Student: The target is the transcription regulator AsnC/Lrp ligand binding domain-containing protein from Dactylosporangium.

Target sequence: MEVLARPARGASVDGMTRNDPLQALVFVRLADPSPVPFERFLSDTDGVVAAWHVIGDIDLAVQVRCPDLIALDRLLTAMRTDGGAVSTTTHLVVRQADLTPAPDLPCPPLPWHPSATSVTFRAPYARSLRRAAR

Starting minibinder: SFIVRIGDNTFKGDEESFPMLGELIYDAVKDGKLPYKSITFEADSDREQEMIRREQARLKEAAREAAAN

Backbone model:
Amino acid sequence: MEVLARPARGASVDGMTRNDPLQALVFVRLADPSPVPFERFLSDTDGVVAAWHVIGDIDLAVQVRCPDLIALDRLLTAMRTDGGAVSTTTHLVVRQADLTPAPDLPCPPLPWHPSATSVTFRAPYARSLRRAAR
Amino acid sequence: SFIVRIGDNTFKGDEESFPMLGELIYDAVKDGKLPYKSITFEADSDREQEMIRREQARLKEAAREAAAN
Repeated sequence: MEVLARPARGASVDGMTRNDPLQALVFVRLADPSPVPFERFLSDTDGVVAAWHVIGDIDLAVQVRCPDLIALDRLLTAMRTDGGAVSTTTHLVVRQADLTPAPDLPCPPLPWHPSATSVTFRAPYARSLRRAAR
Repeated sequence: SFIVRIGDNTFKGDEESFPMLGELIYDAVKDGKLPYKSITFEADSDREQEMIRREQARLKEAAREAAAN
């Protein structure tokens, strides 16, 4: 007997399988003028993939990955109860867009896998976070 | 678009994403991990309201089966 956790609804769910982790984008409003306590909460919390400060009616966008809906529900609750979020609005990710460049792009062919060793586009991000925390 | 609340947590989706969220909720309710009464639905259109009525009926039945087991 086969148990299906998901309906066969066609292409819109074909990127998700029964055992894949859930991803979501969470839009967060904070009451505290300082985002530092919330940032600390995020950094201590499993399941947080990334977060961005944004301009607009919300304060942050947070990308999360959880093994199931219950874990996601607990994380969202913790954002409010422990992290200080006043409100959260969550959008489940159905699939990730494929942004692979076309093969004709002028891209250095090699040799480097930048080896891979010393160049990351993340270093400026980490430095910016430290400045923001000041 | 749809709004689904699980307790105080708000999820937003549309006709394309609703089936995925709906099945996750159904499974959690059927397994007794999520109380049916903690879930509310809101819709923006009459078509979405009909989809919600069907989903609410499914969840109510799943909750009855979970309680019977």

Tutor: All structures and binding outcomes here are computed predictions, not measurements.

Student: What do the binder edits Glu23 to Pro and Leu24 to Trp do to engagement? Glu23 has no lasting target contact, while Leu24 rests against target Leu22 and Leu69.

Tutor: Probably far weaker engagement, and no reliable binding arrangement emerges. Proline may disrupt the binder's first helix, or tryptophan may be too bulky. The starting design remains our template, the best so far.

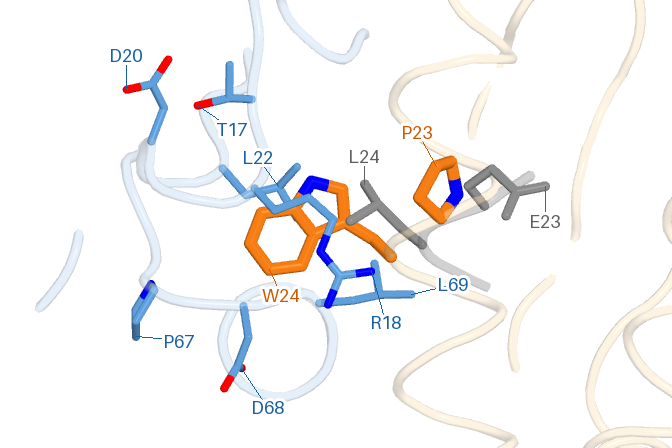
Glu23 to Pro and Leu24 to Trp, with old side chains gray, new ones orange, and target residues, including Leu22 and Leu69, blue. These views use one predicted model apiece and draw its polar contacts as dashes; the text counts only contacts that most of the models share.

Student: How's binding affected by Phe11 to Tyr? On the binder's second strand, Phe11 touches target Leu69, Leu72, Leu76 and Thr90.

Tutor: Positively, in the prediction, so this becomes the template. Tyrosine adds a hydroxyl but touches the same residues, leaving the gain unexplained.

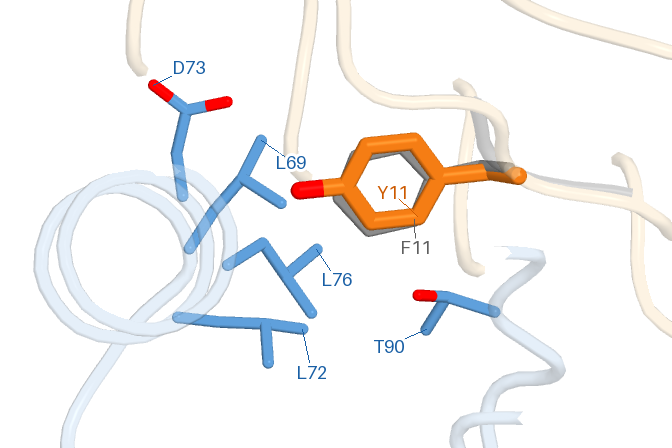
Phe11 to Tyr, with target Leu69, Leu72, Leu76 and Thr90.

Student: Do Thr10 to Lys and Tyr11 to Ile make a better binder? Thr10 pairs backbones with target Thr90, and Tyr11 covers those leucines.

Tutor: No, a poorer one is predicted. The backbone hydrogen bond survives, but isoleucine touches only target Thr90, probably lacking the ring's reach.

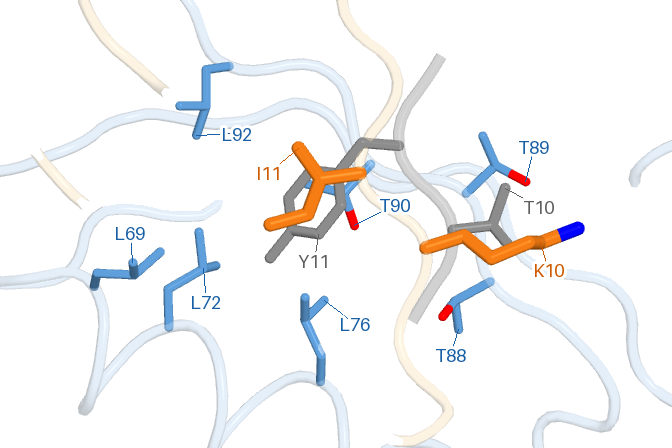
Thr10 to Lys and Tyr11 to Ile, with target Leu72, Leu76 and Thr90.

Student: Could Asp8 to Ile cost some grip? That loop aspartate forms a salt bridge with target Arg80.

Tutor: No, the modelled grip stays about the same, and the template stands. Isoleucine lies against Arg80 and hydrogen-bonds to it through the backbone, perhaps offsetting the loss of both the salt bridge and binder Asn9's bond to that arginine.

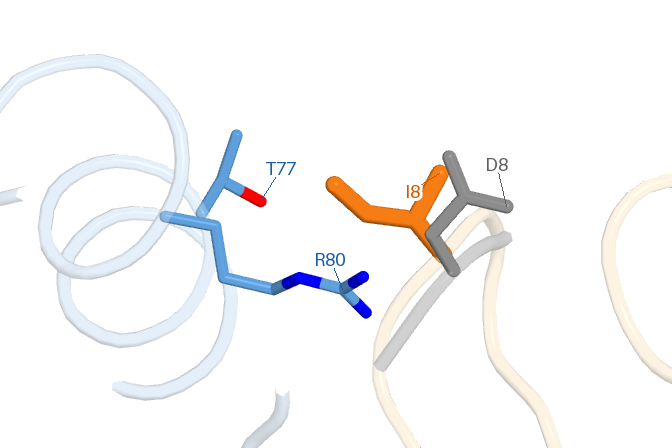
Asp8 to Ile, with target Thr77 and Arg80.

Student: Predict the consequence of Met20 to Gly. This first-helix methionine contacts target Val94.

Tutor: Probably much weaker engagement, despite a new salt bridge from binder Asp27 to target Arg18. Glycine only grazes target Met16, and likely sacrifices both hydrophobic contact and helix stability.

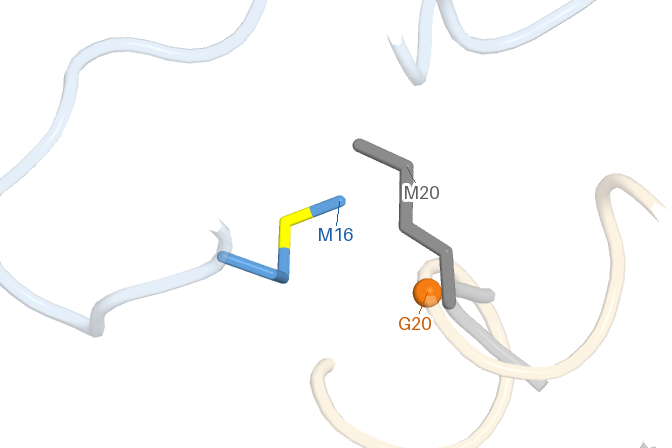
Met20 to Gly, with target Met16 and the old binder overlaid on the new pose.

Student: How's binding affected by Lys33 to Trp with Leu34 to Val? In this loop, Lys33 leans on target Ile70, and Leu34 brushes target Leu69 and Ile70.

Tutor: Negatively, as computed. Tryptophan still meets Ile70, while valine makes no lasting contact. Either edit could be responsible.

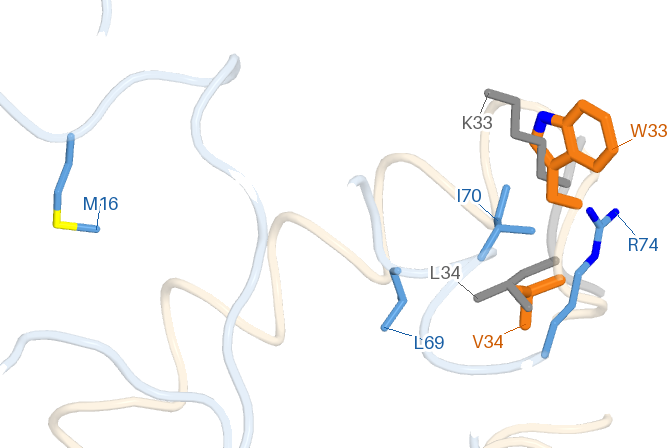
Lys33 to Trp and Leu34 to Val, with target Leu69 and Ile70.

Student: Is the design with Tyr11 to Ile alone a better binder? The template's ring spans the three target leucines and Thr90.

Tutor: No, it's predicted to be far poorer. Again only the Thr90 contact remains, which suggests that covering the leucine patch matters.

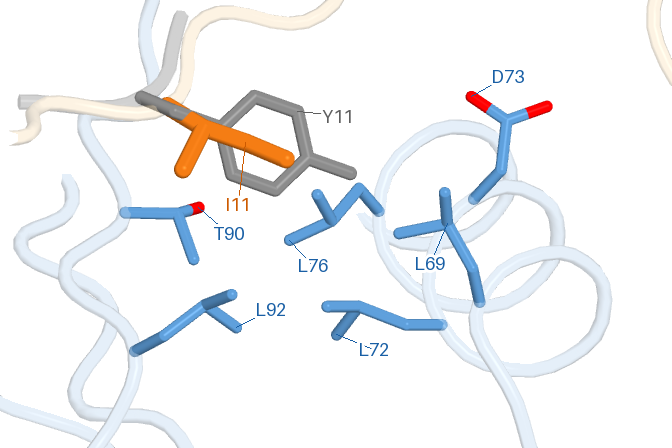
Tyr11 to Ile, with target Leu69, Leu72, Leu76 and Thr90.

Student: Could Asp8 to Asn with Lys33 to Ala loosen the grip? The old residues meet target Arg80 and Ile70, respectively.

Tutor: No, the expected grip is much as before, so the template stays. Asparagine only skims Arg80, and alanine still reaches Ile70. Neither the salt bridge nor the long lysine seems essential.

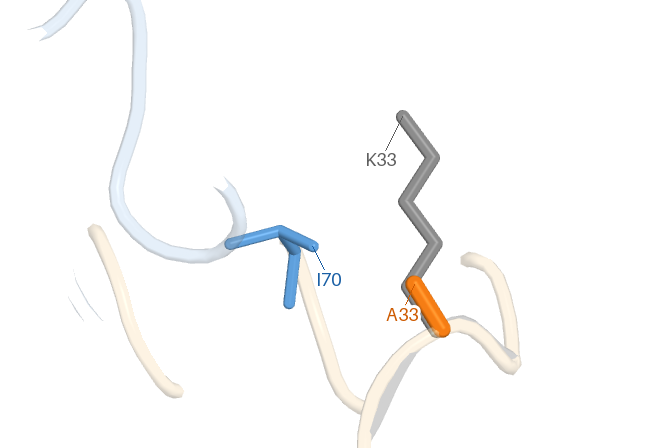
Lys33 to Ala, with target Ile70 and the old binder overlaid on the new pose.

Student: What does Ile25 to Phe mean for engagement? This helix isoleucine sits against target Leu69.

Tutor: Probably far weaker engagement, with no dependable placement of the binder. The larger ring may not fit there.

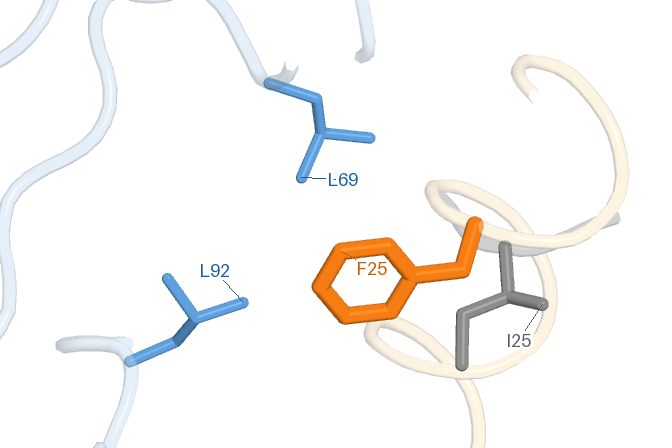
Ile25 to Phe, with target Leu69 and Leu92.

Student: How's binding affected by Asn9 to Phe with Tyr11 to Val? Asn9 hydrogen-bonds to target Asp73, Thr77 and Arg80 and touches Leu76; Tyr11 covers the leucine patch.

Tutor: Very negatively, by prediction, and the docking becomes uncertain. Phenylalanine's side chain cannot make those bonds, and valine is probably too short for the patch, but their effects can't be separated.

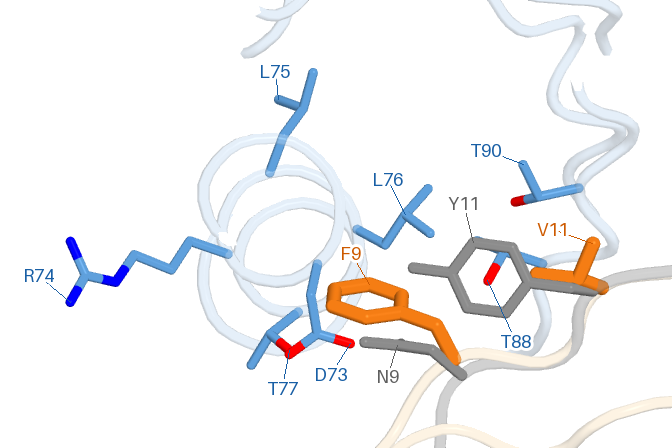
Asn9 to Phe and Tyr11 to Val, overlaid on the earlier pose, with target Asp73, Leu76 and Thr77.

Student: Do Lys12 to Ala and Glu23 to Lys give a better binder? Lys12 pairs backbones with target Thr90 and touches His91; Glu23 has no regular target partner.

Tutor: Yes, it's the better predicted binder and becomes the template. Alanine keeps both contacts, Lys23 remains unengaged, and binder Tyr11 gains a hydrogen bond to target Asp73. That bond may help, though neither edit can be credited alone.

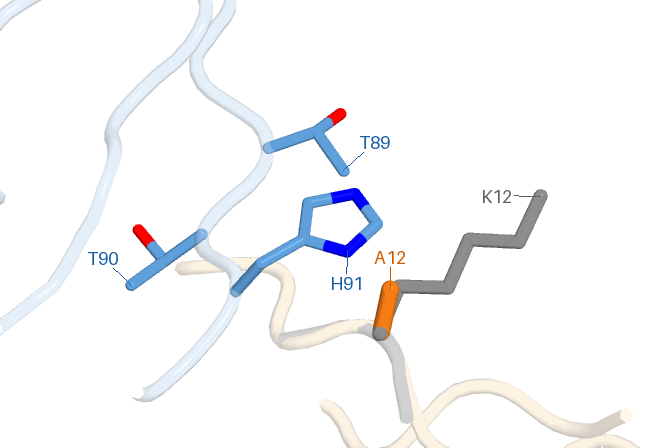
Lys12 to Ala, with target Thr89, Thr90 and His91.

Student: Could Asp8 to Ile with Pro19 to Ile cost grip? Asp8 has its salt bridge to target Arg80, and Pro19 has no consistent contact.

Tutor: No, the modelled grip tightens, and both edits enter the template. Ile8 meets Arg80 as it did earlier, while Ile19 stays off the target. Binder Glu16 now touches target Val94, and binder Ala12 trades packing against target His91 for a backbone hydrogen bond, though binder Tyr11 loses target Leu69 and Asp73. Since Ile8 alone made little difference on an earlier template, removing proline may help by steadying the helix.

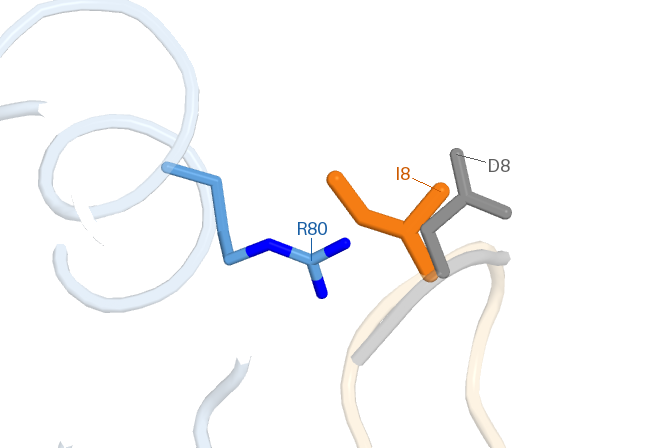
Asp8 to Ile, with target Arg80.

Student: Predict the consequence of Tyr11 to Phe with Ala12 to Lys. Tyr11 now touches target Leu72, Leu76 and Thr90, and Ala12's backbone bonds to target Thr90 and His91.

Tutor: Probably weaker engagement. Those contacts persist and lysine adds target Thr89, so they don't explain the decline, although it agrees with the earlier results at these positions.

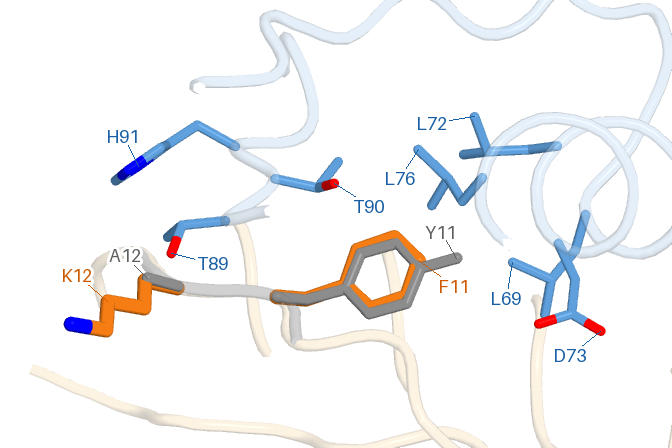
Tyr11 to Phe and Ala12 to Lys, with target Leu72, Leu76, Thr89 and His91.

Student: How's binding affected by Tyr11 to His, at that same contact with target Leu72, Leu76 and Thr90?

Tutor: Very negatively, in the prediction, which finds no convincing arrangement. Histidine's smaller, more polar ring probably suits the leucines poorly.

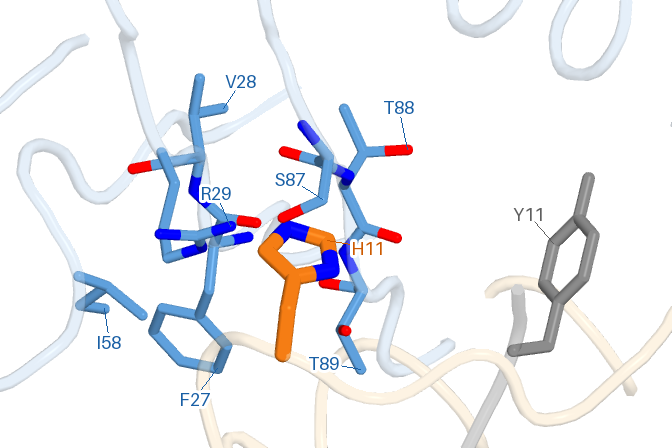
Tyr11 to His, overlaid on the earlier pose, with target Phe27, Arg29 and Thr89.

Student: Is the design with Leu24 to Ile and Lys33 to Pro a better binder? Leu24 contacts target Leu22 and Leu69, and Lys33 contacts target Ile70.

Tutor: No, it's expected to be much poorer. Isoleucine keeps both partners, but proline loses Ile70, the binder shifts, and its Lys37 forms a salt bridge with target Asp73. Proline may distort the loop, or isoleucine's branching may disturb the helix.

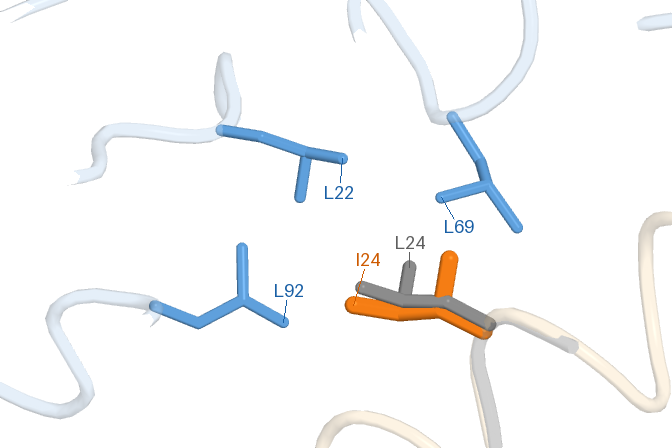
Leu24 to Ile, with target Leu22, Leu69 and Leu92 and the old binder overlaid on the new pose.

Student: Could Gly13 to Ala with Leu34 to Gly cost grip? Gly13 just grazes target His91, as Leu34 does target Leu69 and Ile70.

Tutor: Yes, the computed grip loosens greatly. Ala13 loses contact and Gly34 only brushes Ile70. Binder Ile6 and Lys33 lose target Leu69 and Ile70, respectively, although binder Lys37 gains target Asp73 and Thr77. The replaced residues may support the binder's own shape.

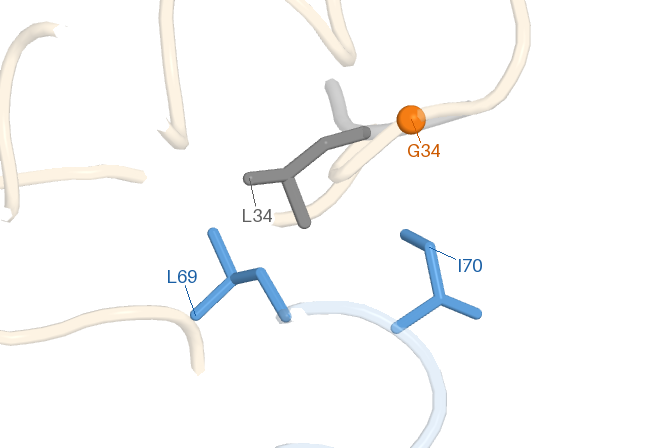
Leu34 to Gly, with target Leu69 and Ile70.

Student: What follows for engagement from Glu16 to Arg with Leu24 to Asn? Glu16 touches target Val94 and forms a salt bridge with Arg95; Leu24 meets target Leu22 and Leu69.

Tutor: Probably weaker engagement. The packing persists, and binder Ile25 picks up target Leu69, but Arg16 puts a positive charge beside target Arg95, and polar Asn24 sits among leucines. Either mismatch could hurt.

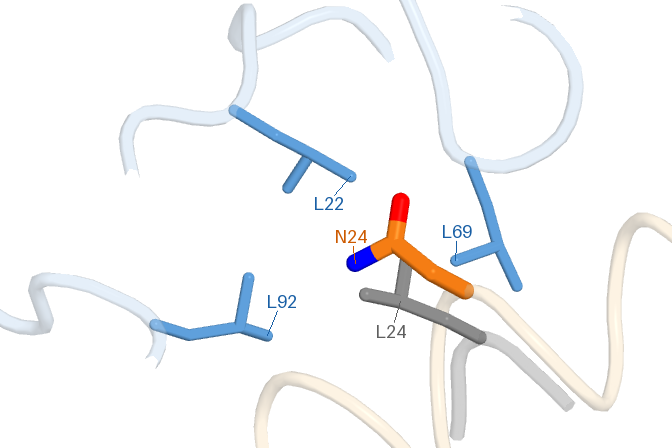
Leu24 to Asn, with target Leu22, Leu69 and Leu92.

Student: Which design is best overall?

Tutor: The one carrying Asp8 to Ile, Phe11 to Tyr, Lys12 to Ala, Pro19 to Ile and Glu23 to Lys. It has a confidently modelled interface and far better predicted binding than the start.

Its sequence: SFIVRIGINTYAGDEESFIMLGKLIYDAVKDGKLPYKSITFEADSDREQEMIRREQARLKEAAREAAAN

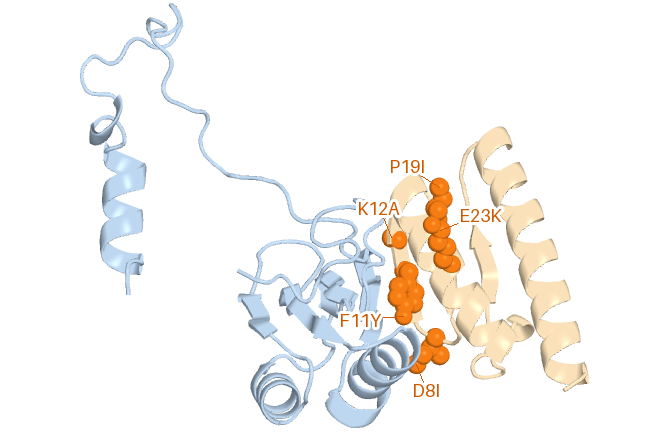
The final complex, with the target pale blue, the binder pale orange and side chains that differ from the start as orange spheres.

Student: What does this target want from a binder?

Tutor: The predictions favor a strand whose backbone, at positions 10 and 12, bonds to target Thr90 and His91. On that strand, Asn9 supplies hydrogen bonds to target Asp73 and Thr77, alanine suffices at 12, and position 11 prefers a large aromatic ring, especially tyrosine, against target Leu72 and Leu76.

On the binder's helix, they favor acidic Glu16 beside target Arg95, along with hydrophobic side chains: Met20 on target Val94, Leu21 on target Leu92, and Leu24 on target Leu22 and Leu69. Binder Ile6 also covers Leu69, while loop positions 8 and 33 tolerate some variety against target Arg80 and Ile70.

In the binder, the predictions disfavor isoleucine or histidine at 11, glycine at 20 and phenylalanine at 25. Paired edits argue, less certainly, against proline at 23 or 33, a positive charge at 16, and replacing Asn9, Gly13, Leu24 or Leu34.